Side-chain choices in a minibinder against a DUF2787 protein

The starting design is an 80-residue helical minibinder, modelled against a DUF2787 domain-containing protein from Gammaproteobacteria. It lies along a helical stretch of the target and reaches onto the neighbouring strands and loops.

Target sequence: MTIPFFRGGFALPVAQALLVLLDQEVAKTELNIERLSQLTFNFRNPGYSAEQGGVHPVEIRLIRGLDGWLFDYVTDFSYQGLGHDAELCKELDFNFLDGEHTMLGWGPLRLAEARELFDIWQRNFIAYCRLECFSVTVAGD

Starting binder sequence: SRYAYQVSYAMGIDPDLVPRFSAEFLRENLDVAKRIIQKGIADPSVSESDKRVFREVVRIADIPDPYEAAAGIIQLLKDN

Structure prediction before any mutation:
Amino acid sequence: MTIPFFRGGFALPVAQALLVLLDQEVAKTELNIERLSQLTFNFRNPGYSAEQGGVHPVEIRLIRGLDGWLFDYVTDFSYQGLGHDAELCKELDFNFLDGEHTMLGWGPLRLAEARELFDIWQRNFIAYCRLECFSVTVAGD
Amino acid sequence: SRYAYQVSYAMGIDPDLVPRFSAEFLRENLDVAKRIIQKGIADPSVSESDKRVFREVVRIADIPDPYEAAAGIIQLLKDN
Repeated sequence: MTIPFFRGGFALPVAQALLVLLDQEVAKTELNIERLSQLTFNFRNPGYSAEQGGVHPVEIRLIRGLDGWLFDYVTDFSYQGLGHDAELCKELDFNFLDGEHTMLGWGPLRLAEARELFDIWQRNFIAYCRLECFSVTVAGD
Repeated sequence: SRYAYQVSYAMGIDPDLVPRFSAEFLRENLDVAKRIIQKGIADPSVSESDKRVFREVVRIADIPDPYEAAAGIIQLLKDN
């Protein structure tokens, strides 16, 4: 692992496999994470559209804390609306930093519900990554 | 209901991708979906008509072929 994560600071139970996937994406870049305080990952399937559906876009942001890297948020998006007016909107938002987790149509989730949904989401996301469903970009600040 | 939404997310595999997943992965997702829906069956705020659909989800999740079970649950939730 190149990214020194501080797991004790995670607001939700992140699987080791997810950490490894993020570390591997950074390793593909020329980013020098020792000089950065934020990392933003964008996962996109080129085949996803409002008409066809498919694998949702995902954004993950990490922040550097005092004891290691932490999650800021994990956000899953989907198209909402009709036809040519469809807009890409946040569907699931796991805000690790502020602790408010939301699901489109249901608003803020209770913590127990957020933990269950994150576990479900994370397992499927890892599976999609392993099937190479995503084109991934990583940005550092 | 939120239970059905969560089960849809547990099965939130693009139907075109279902054949690409391992049987073990699908079985694990089916077990998670079953666990969620059983909470819905036990929830007194859930209508009896919804509970009937939830019981059908449990029955389909128990089909031995996980590919058949996954496709069945996806179709059931789409129809309801």

On the binder's first helix, Arg2 forms a salt bridge with target Glu113, Tyr5 hydrogen-bonds to target Glu91, and Tyr9 sits among target Leu92, Leu117 and Trp121. Binder Leu17, Arg20 and Phe21, in and just after the second helix, cover the area around target Tyr128 and Leu131. The third helix runs past target Ala127, Asn124, Arg123, Ile120 and Glu116.

All structures and binding effects described here come from computation, and none has been measured. Each candidate is made from the working design, the best one up to that point, and is compared with it.

The first candidate carries K39Y, and predicted binding is reduced. Lys39, on the binder's third helix, forms a salt bridge with target Glu116, whereas the neutral tyrosine finds no lasting partner. Losing the charge pair is the likely cost, and lysine stays.

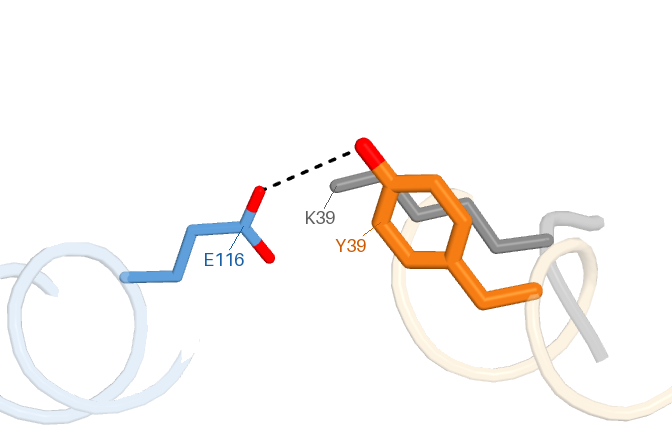
K39Y beside target Glu116, with the old side chain in gray, the new one in orange and target residues in blue. Throughout, dashed lines are the polar contacts of just the one model drawn; some don't hold up in repeat predictions, and the text doesn't count them.

With S1Y and R20F together, the binder is predicted to bind far worse. Tyr1 rests against target Trp106, which serine only grazes. Phe20 keeps arginine's contact with target Leu131 but cannot donate its hydrogen bond to that residue's backbone. Either substitution could be responsible, and neither is kept.

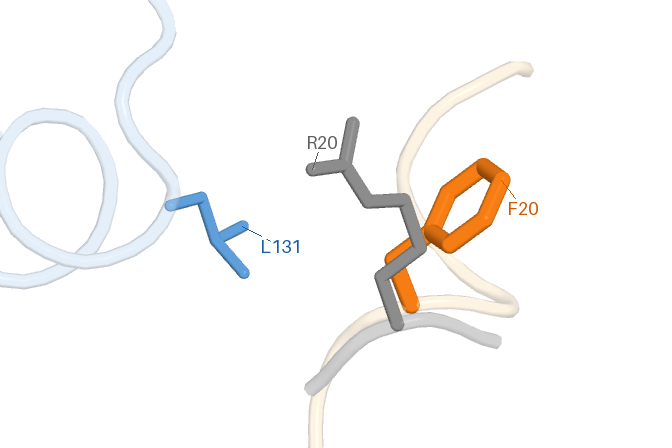
R20F and target Leu131.

E28I greatly reduces predicted binding and is set aside. Isoleucine still touches target Arg123 from the third helix, but the glutamate's salt bridge to it is gone, as is a backbone hydrogen bond between binder Ile13 and target Tyr128. Nonpolar contact seems a poor replacement for an opposite charge beside this arginine.

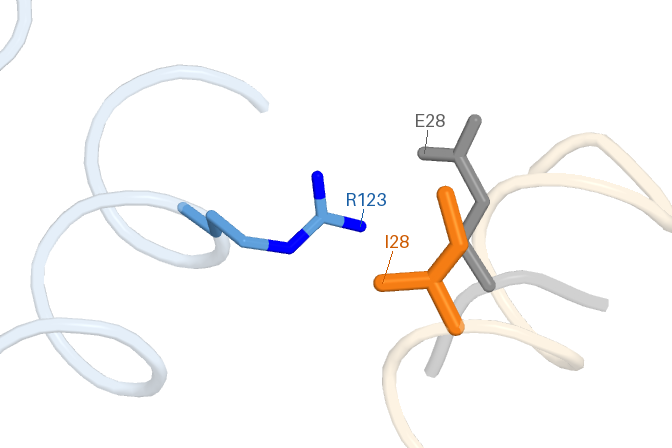
E28I next to target Arg123.

Y9L improves predicted binding. The tyrosine on the first helix hydrogen-bonds to target Asp76 and lies against Glu91, Leu92, Leu117 and Trp121. Leucine gives up that bond, settles against target Leu92 and Ile120, and preserves the backbone hydrogen bond to target Asn124. Binder Gln6 also gains a hydrogen bond to target Glu113, and binder Phe25 a contact with Asn124. A smaller aliphatic side chain may fit this largely hydrophobic patch more easily and let its neighbours engage. Leu9 enters the working design.

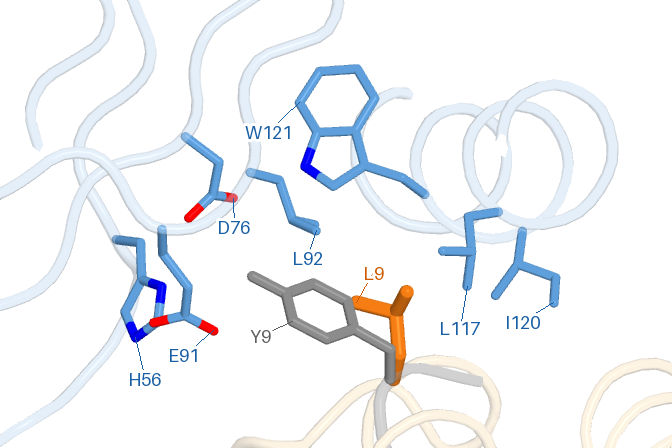
Y9L among target His56, Asp76, Glu91, Leu92, Leu117, Ile120 and Trp121.

The candidate combining L9F and F25V is predicted to bind much worse. In the working design, Leu9 meets target Leu92 and Ile120, while Phe25 spreads over target Arg123, Asn124 and Ala127. With one enlarged and the other shrunk, the binder cannot be placed reliably, so there are no new contacts to interpret and the blame cannot be divided. Both substitutions are dropped.

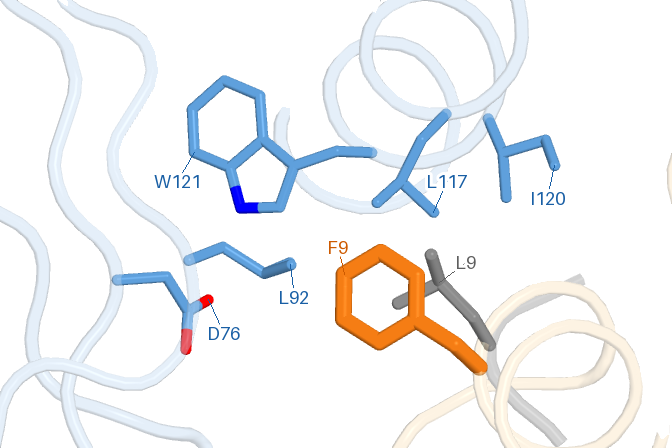
L9F with target Asp76, Leu92, Leu117, Ile120 and Trp121.

Predicted binding falls sharply with N29W. Asn29, on the binder's third helix, hydrogen-bonds to target Arg123 and Asn124, and the tryptophan version yields no trustworthy model of the complex. A bulky ring probably cannot fit where the small amide makes these bonds, so asparagine remains.

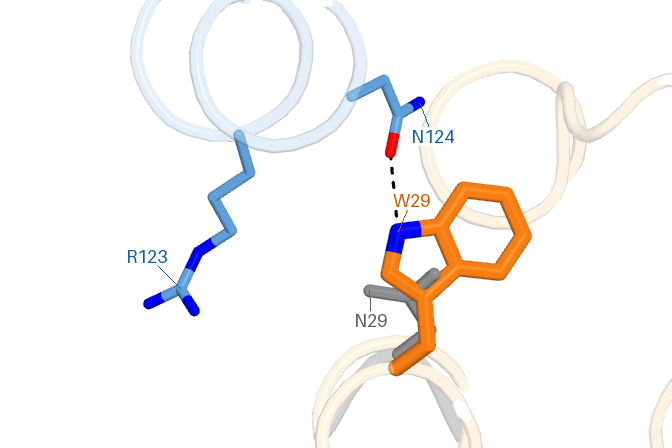
N29W beside target Arg123 and Asn124.

R35L is predicted to bind worse and is not retained. In the working design, Arg35 forms a salt bridge with target Glu116, but leucine makes no persistent contact. Binder Gln6 also loses target Glu113 and Leu117, and binder Val32 loses target Ile120. As at position 39, one helical turn away, positive charge appears useful opposite Glu116.

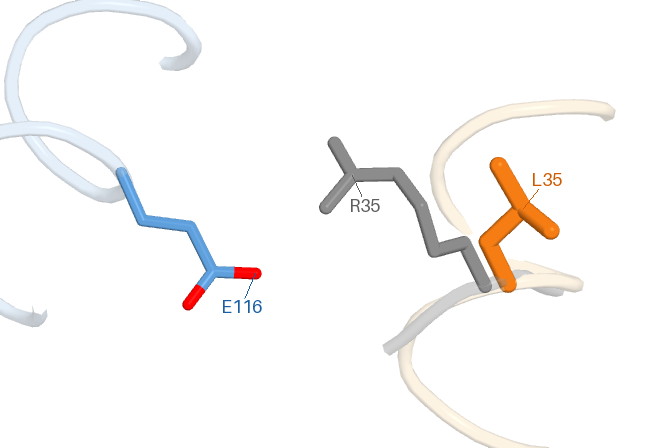
R35L and target Glu116.

For A10Q, predicted binding is strongly reduced. Binder Ala10 makes a backbone hydrogen bond to target Asn124, whereas glutamine only brushes that residue, and binder Gln6 loses its contacts with target Glu113 and Leu117. The longer side chain plausibly keeps the first helix from approaching as closely. The working design keeps alanine.

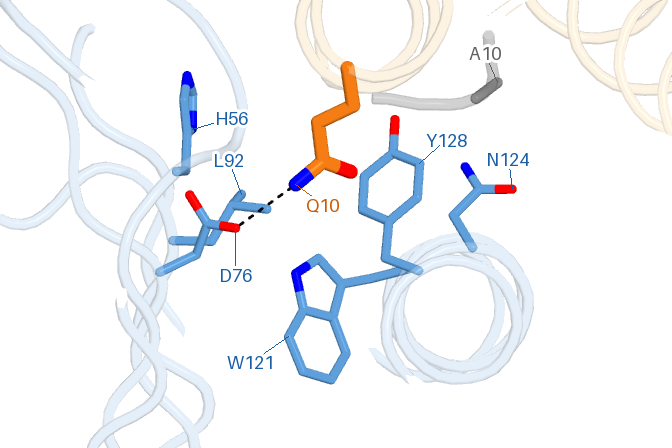
A10Q, with the old binder laid onto the new pose, near target His56, Asp76, Leu92, Trp121, Asn124 and Tyr128.

N29Y gives a candidate that is predicted to bind far worse, and it is discarded. Its position on the target is too uncertain to tell what replaces the asparagine's bonds to target Arg123 and Asn124. Tyrosine and tryptophan can both form hydrogen bonds, so their shared result suggests that size and geometry matter here.

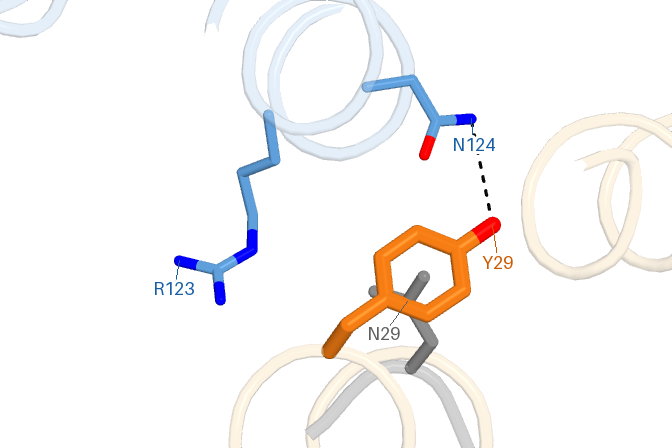
N29Y beside target Arg123 and Asn124.

L9I leaves predicted binding about the same. Isoleucine keeps the contact with target Leu92 and the backbone bond to Asn124, while leaning toward target Leu117 in place of Ile120. The patch seems to accept either branching pattern in an aliphatic side chain of this size. Without a clear gain, Leu9 stays.

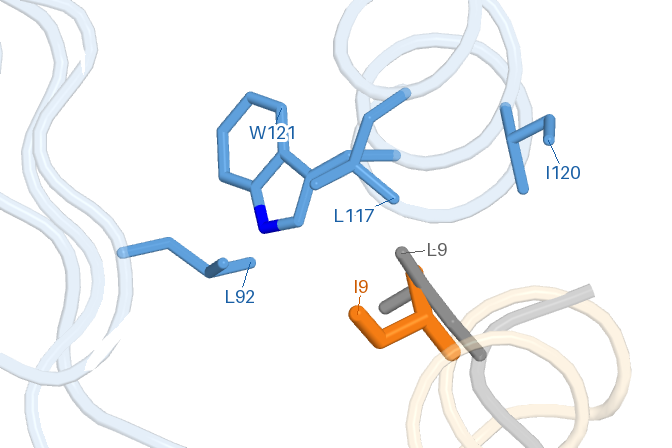
L9I among target Leu92, Leu117, Ile120 and Trp121.

Pairing I13L with D14A makes little difference to predicted binding. Both lie in the loop after the binder's first helix. Residue 13 only skims target Tyr128 in either form. Asp14 has glancing contacts with target Gly54, Val55 and Tyr128, and alanine sits more firmly against Val55. This brings no evident net benefit, and the pair is left behind.

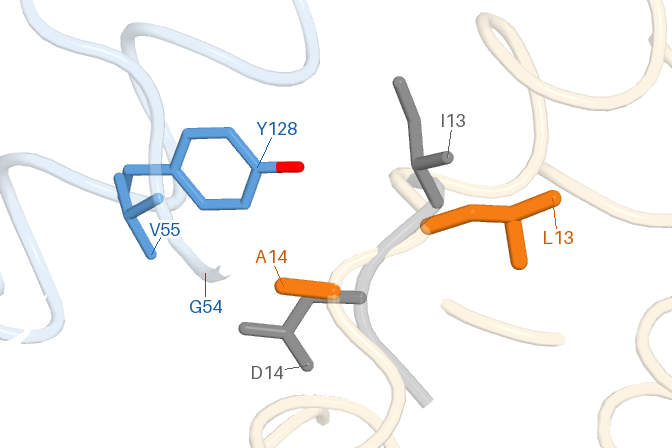
I13L and D14A near target Gly54, Val55 and Tyr128.

With S1K, predicted binding is much reduced, so serine stays. Both side chains hardly reach target Trp106, and the local contacts do not explain the result. Farther along, binder Gln6 loses target Glu113 and Leu117, and binder Phe25 loses target Asn124, which may reflect a shift in how the binder sits.

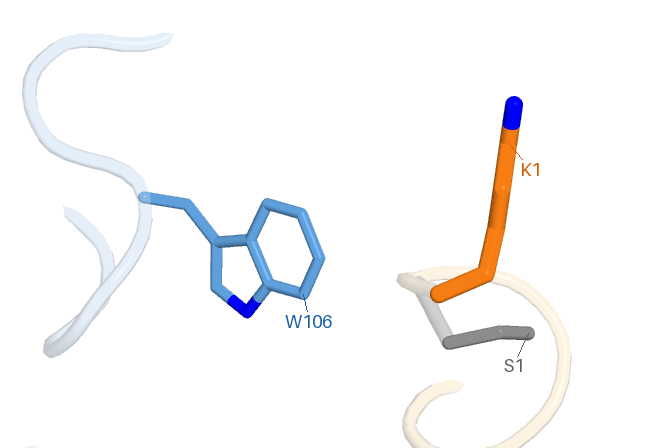
S1K and target Trp106.

S1I reduces predicted binding and is not adopted. Isoleucine makes fuller contact with target Trp106 than serine does, and binder Tyr5 and Gln6 gain some packing. However, the Gln6 hydrogen bond to target Glu113 disappears, along with contacts from binder Phe25 to target Asn124 and from binder Val32 to target Ile120. A larger first residue may disturb more than it adds.

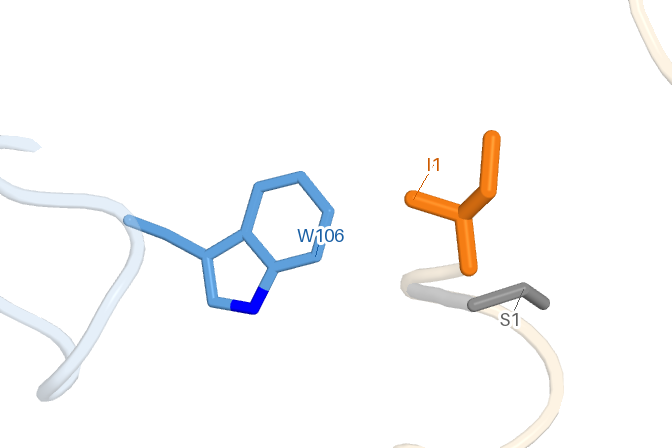
S1I and target Trp106.

When L17F and R20Y are made together on the second helix, predicted binding is essentially unchanged. Phe17 keeps leucine's contacts with target Tyr128 and Cys133 and adds Val55. Tyr20 stays against target Leu131 but loses the hydrogen bond to its backbone. That bond therefore looks dispensable in this pairing, although a gain and a loss could be cancelling. Neither substitution is carried forward.

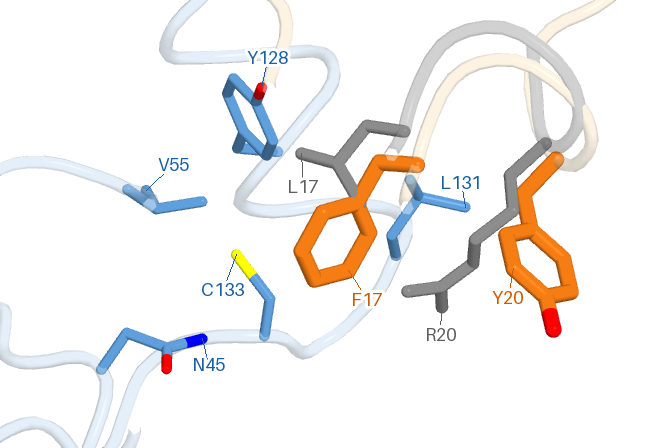
L17F and R20Y with target Asn45, Val55, Tyr128, Leu131 and Cys133.

The candidate with V32I and K39R is predicted to bind better. Isoleucine, one carbon larger than valine, retains the contact with target Ile120 and also reaches Arg123. Arginine preserves lysine's salt bridge to target Glu116, and elsewhere binder Leu9 gains contact with target Trp121. Both substitutions keep their position's chemistry while adding size, which may give the third helix a closer fit. Their contributions cannot be separated, and both join the working design.

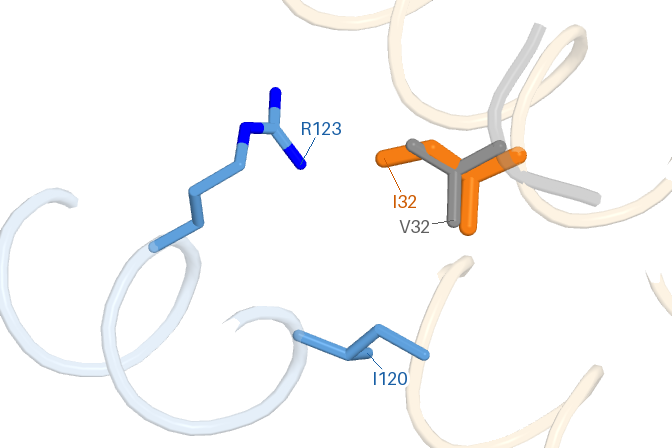
V32I beside target Ile120 and Arg123.

L9F, made alone, lowers predicted binding. Leucine contacts target Leu92, Ile120 and Trp121. Phenylalanine keeps Leu92 and the backbone bond to target Asn124, but trades the other two for target Glu91, and binder Tyr5 loses its contact with Leu92. Together with the tyrosine and isoleucine results, this suggests that an aromatic ring suits the patch less well than a branched aliphatic group. Leu9 is retained.

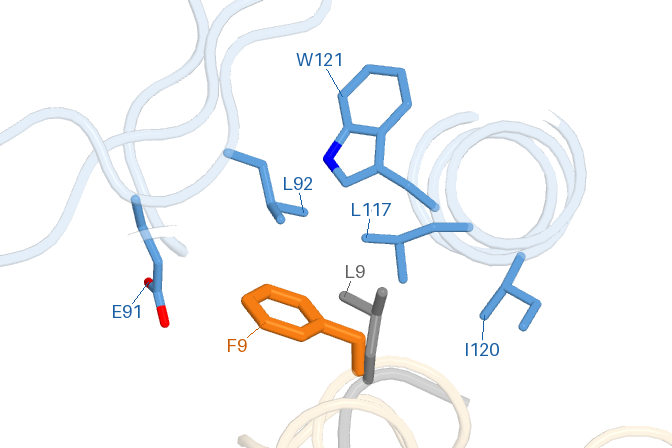
L9F among target Glu91, Leu92, Leu117, Ile120 and Trp121.

With D14P, predicted binding is improved. The aspartate in the binder's loop makes only marginal contact with target Gly54 and Tyr128, whereas proline nestles against both and against Val55. Binder Tyr5 also gains contact with target Leu117, and binder Gln6 hydrogen-bonds to target Glu116. Removing the charge may not be the whole reason, since alanine here, alongside I13L, changes little. Proline's ring probably adds nonpolar surface and steadies the loop. Pro14 becomes part of the working design.

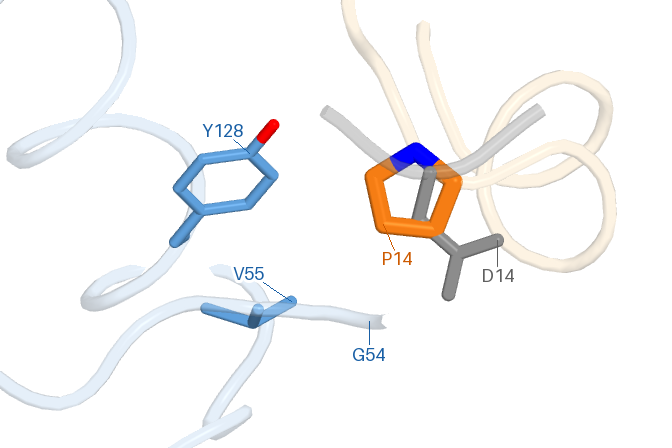
D14P near target Gly54, Val55 and Tyr128.

Y5H is predicted to bind about as well as the working design. Histidine keeps the hydrogen bond to target Glu91 and the contact with Met103, and exchanges packing against target Leu92 and Leu117 for packing and a hydrogen bond with Trp106. Binder Gln6 switches its bond from target Glu116 to Glu113. The exchanges appear to balance, and Tyr5 stays.

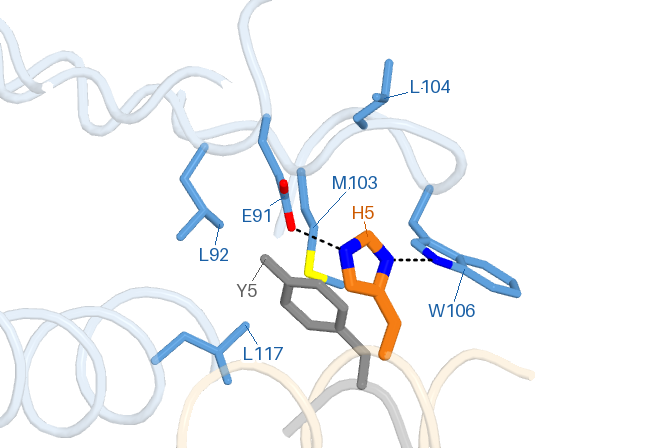
Y5H with target Glu91, Leu92, Met103, Leu104, Trp106 and Leu117.

L17D brings a large drop in predicted binding and is rejected. Binder Leu17 lies against target Tyr128 and Cys133, and aspartate keeps only Tyr128. The likely penalty is that a shorter, charged side chain must shed water to sit on a mostly nonpolar surface, one that accommodates phenylalanine in the L17F and R20Y pair.

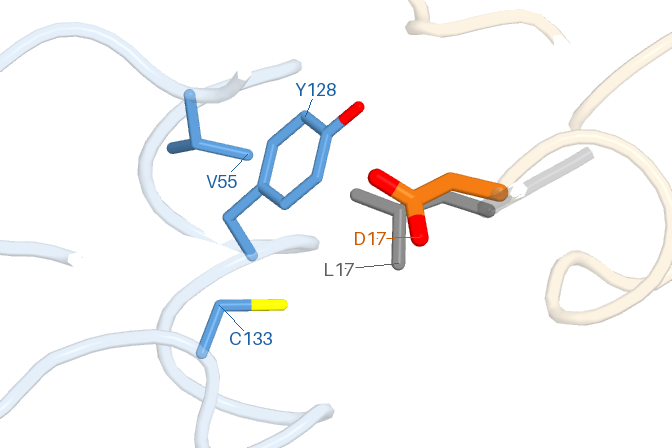
L17D beside target Val55, Tyr128 and Cys133.

The best design of the series carries Y9L, D14P, V32I and K39R. It is predicted to bind far better than the starting design, and its interface is modelled with confidence.

Final binder sequence: SRYAYQVSLAMGIPPDLVPRFSAEFLRENLDIAKRIIQRGIADPSVSESDKRVFREVVRIADIPDPYEAAAGIIQLLKDN

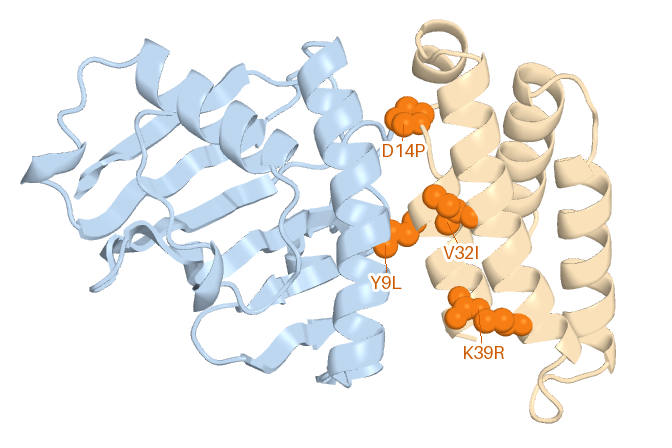
The whole final complex, with the target in pale blue, the binder in pale orange and the side chains that differ from the start as orange spheres.

Against this target, the predictions favor nonpolar side chains sized to their patches. Binder position 9 does best with leucine or isoleucine facing target Leu92, Leu117, Ile120 and Trp121. Proline at 14 and a hydrophobic residue at 17 suit the surface around target Tyr128. Binder Phe21 and Phe25 flank target Ala127, though neither is tested alone. Isoleucine at 32, over target Ile120, is favored in combination with arginine at 39.

Around that packing, the predictions favor matched polar partners: positive residues at binder positions 35 and 39 for target Glu116, glutamate at 28 for target Arg123, and asparagine at 29 for target Arg123 and Asn124. Either tyrosine or histidine at 5 can bond to target Glu91. The best design also retains Arg2, paired with target Glu113, and Arg20, bonded to the backbone of target Leu131.

The changes to avoid in the binder are aromatic rings at 9 or 29, a negative charge at 17, hydrophobic replacements for the salt bridges at 28, 35 and 39, and larger residues in place of Ser1 or Ala10. Each goes with weaker predicted binding, sometimes even when the new side chain gains a contact of its own.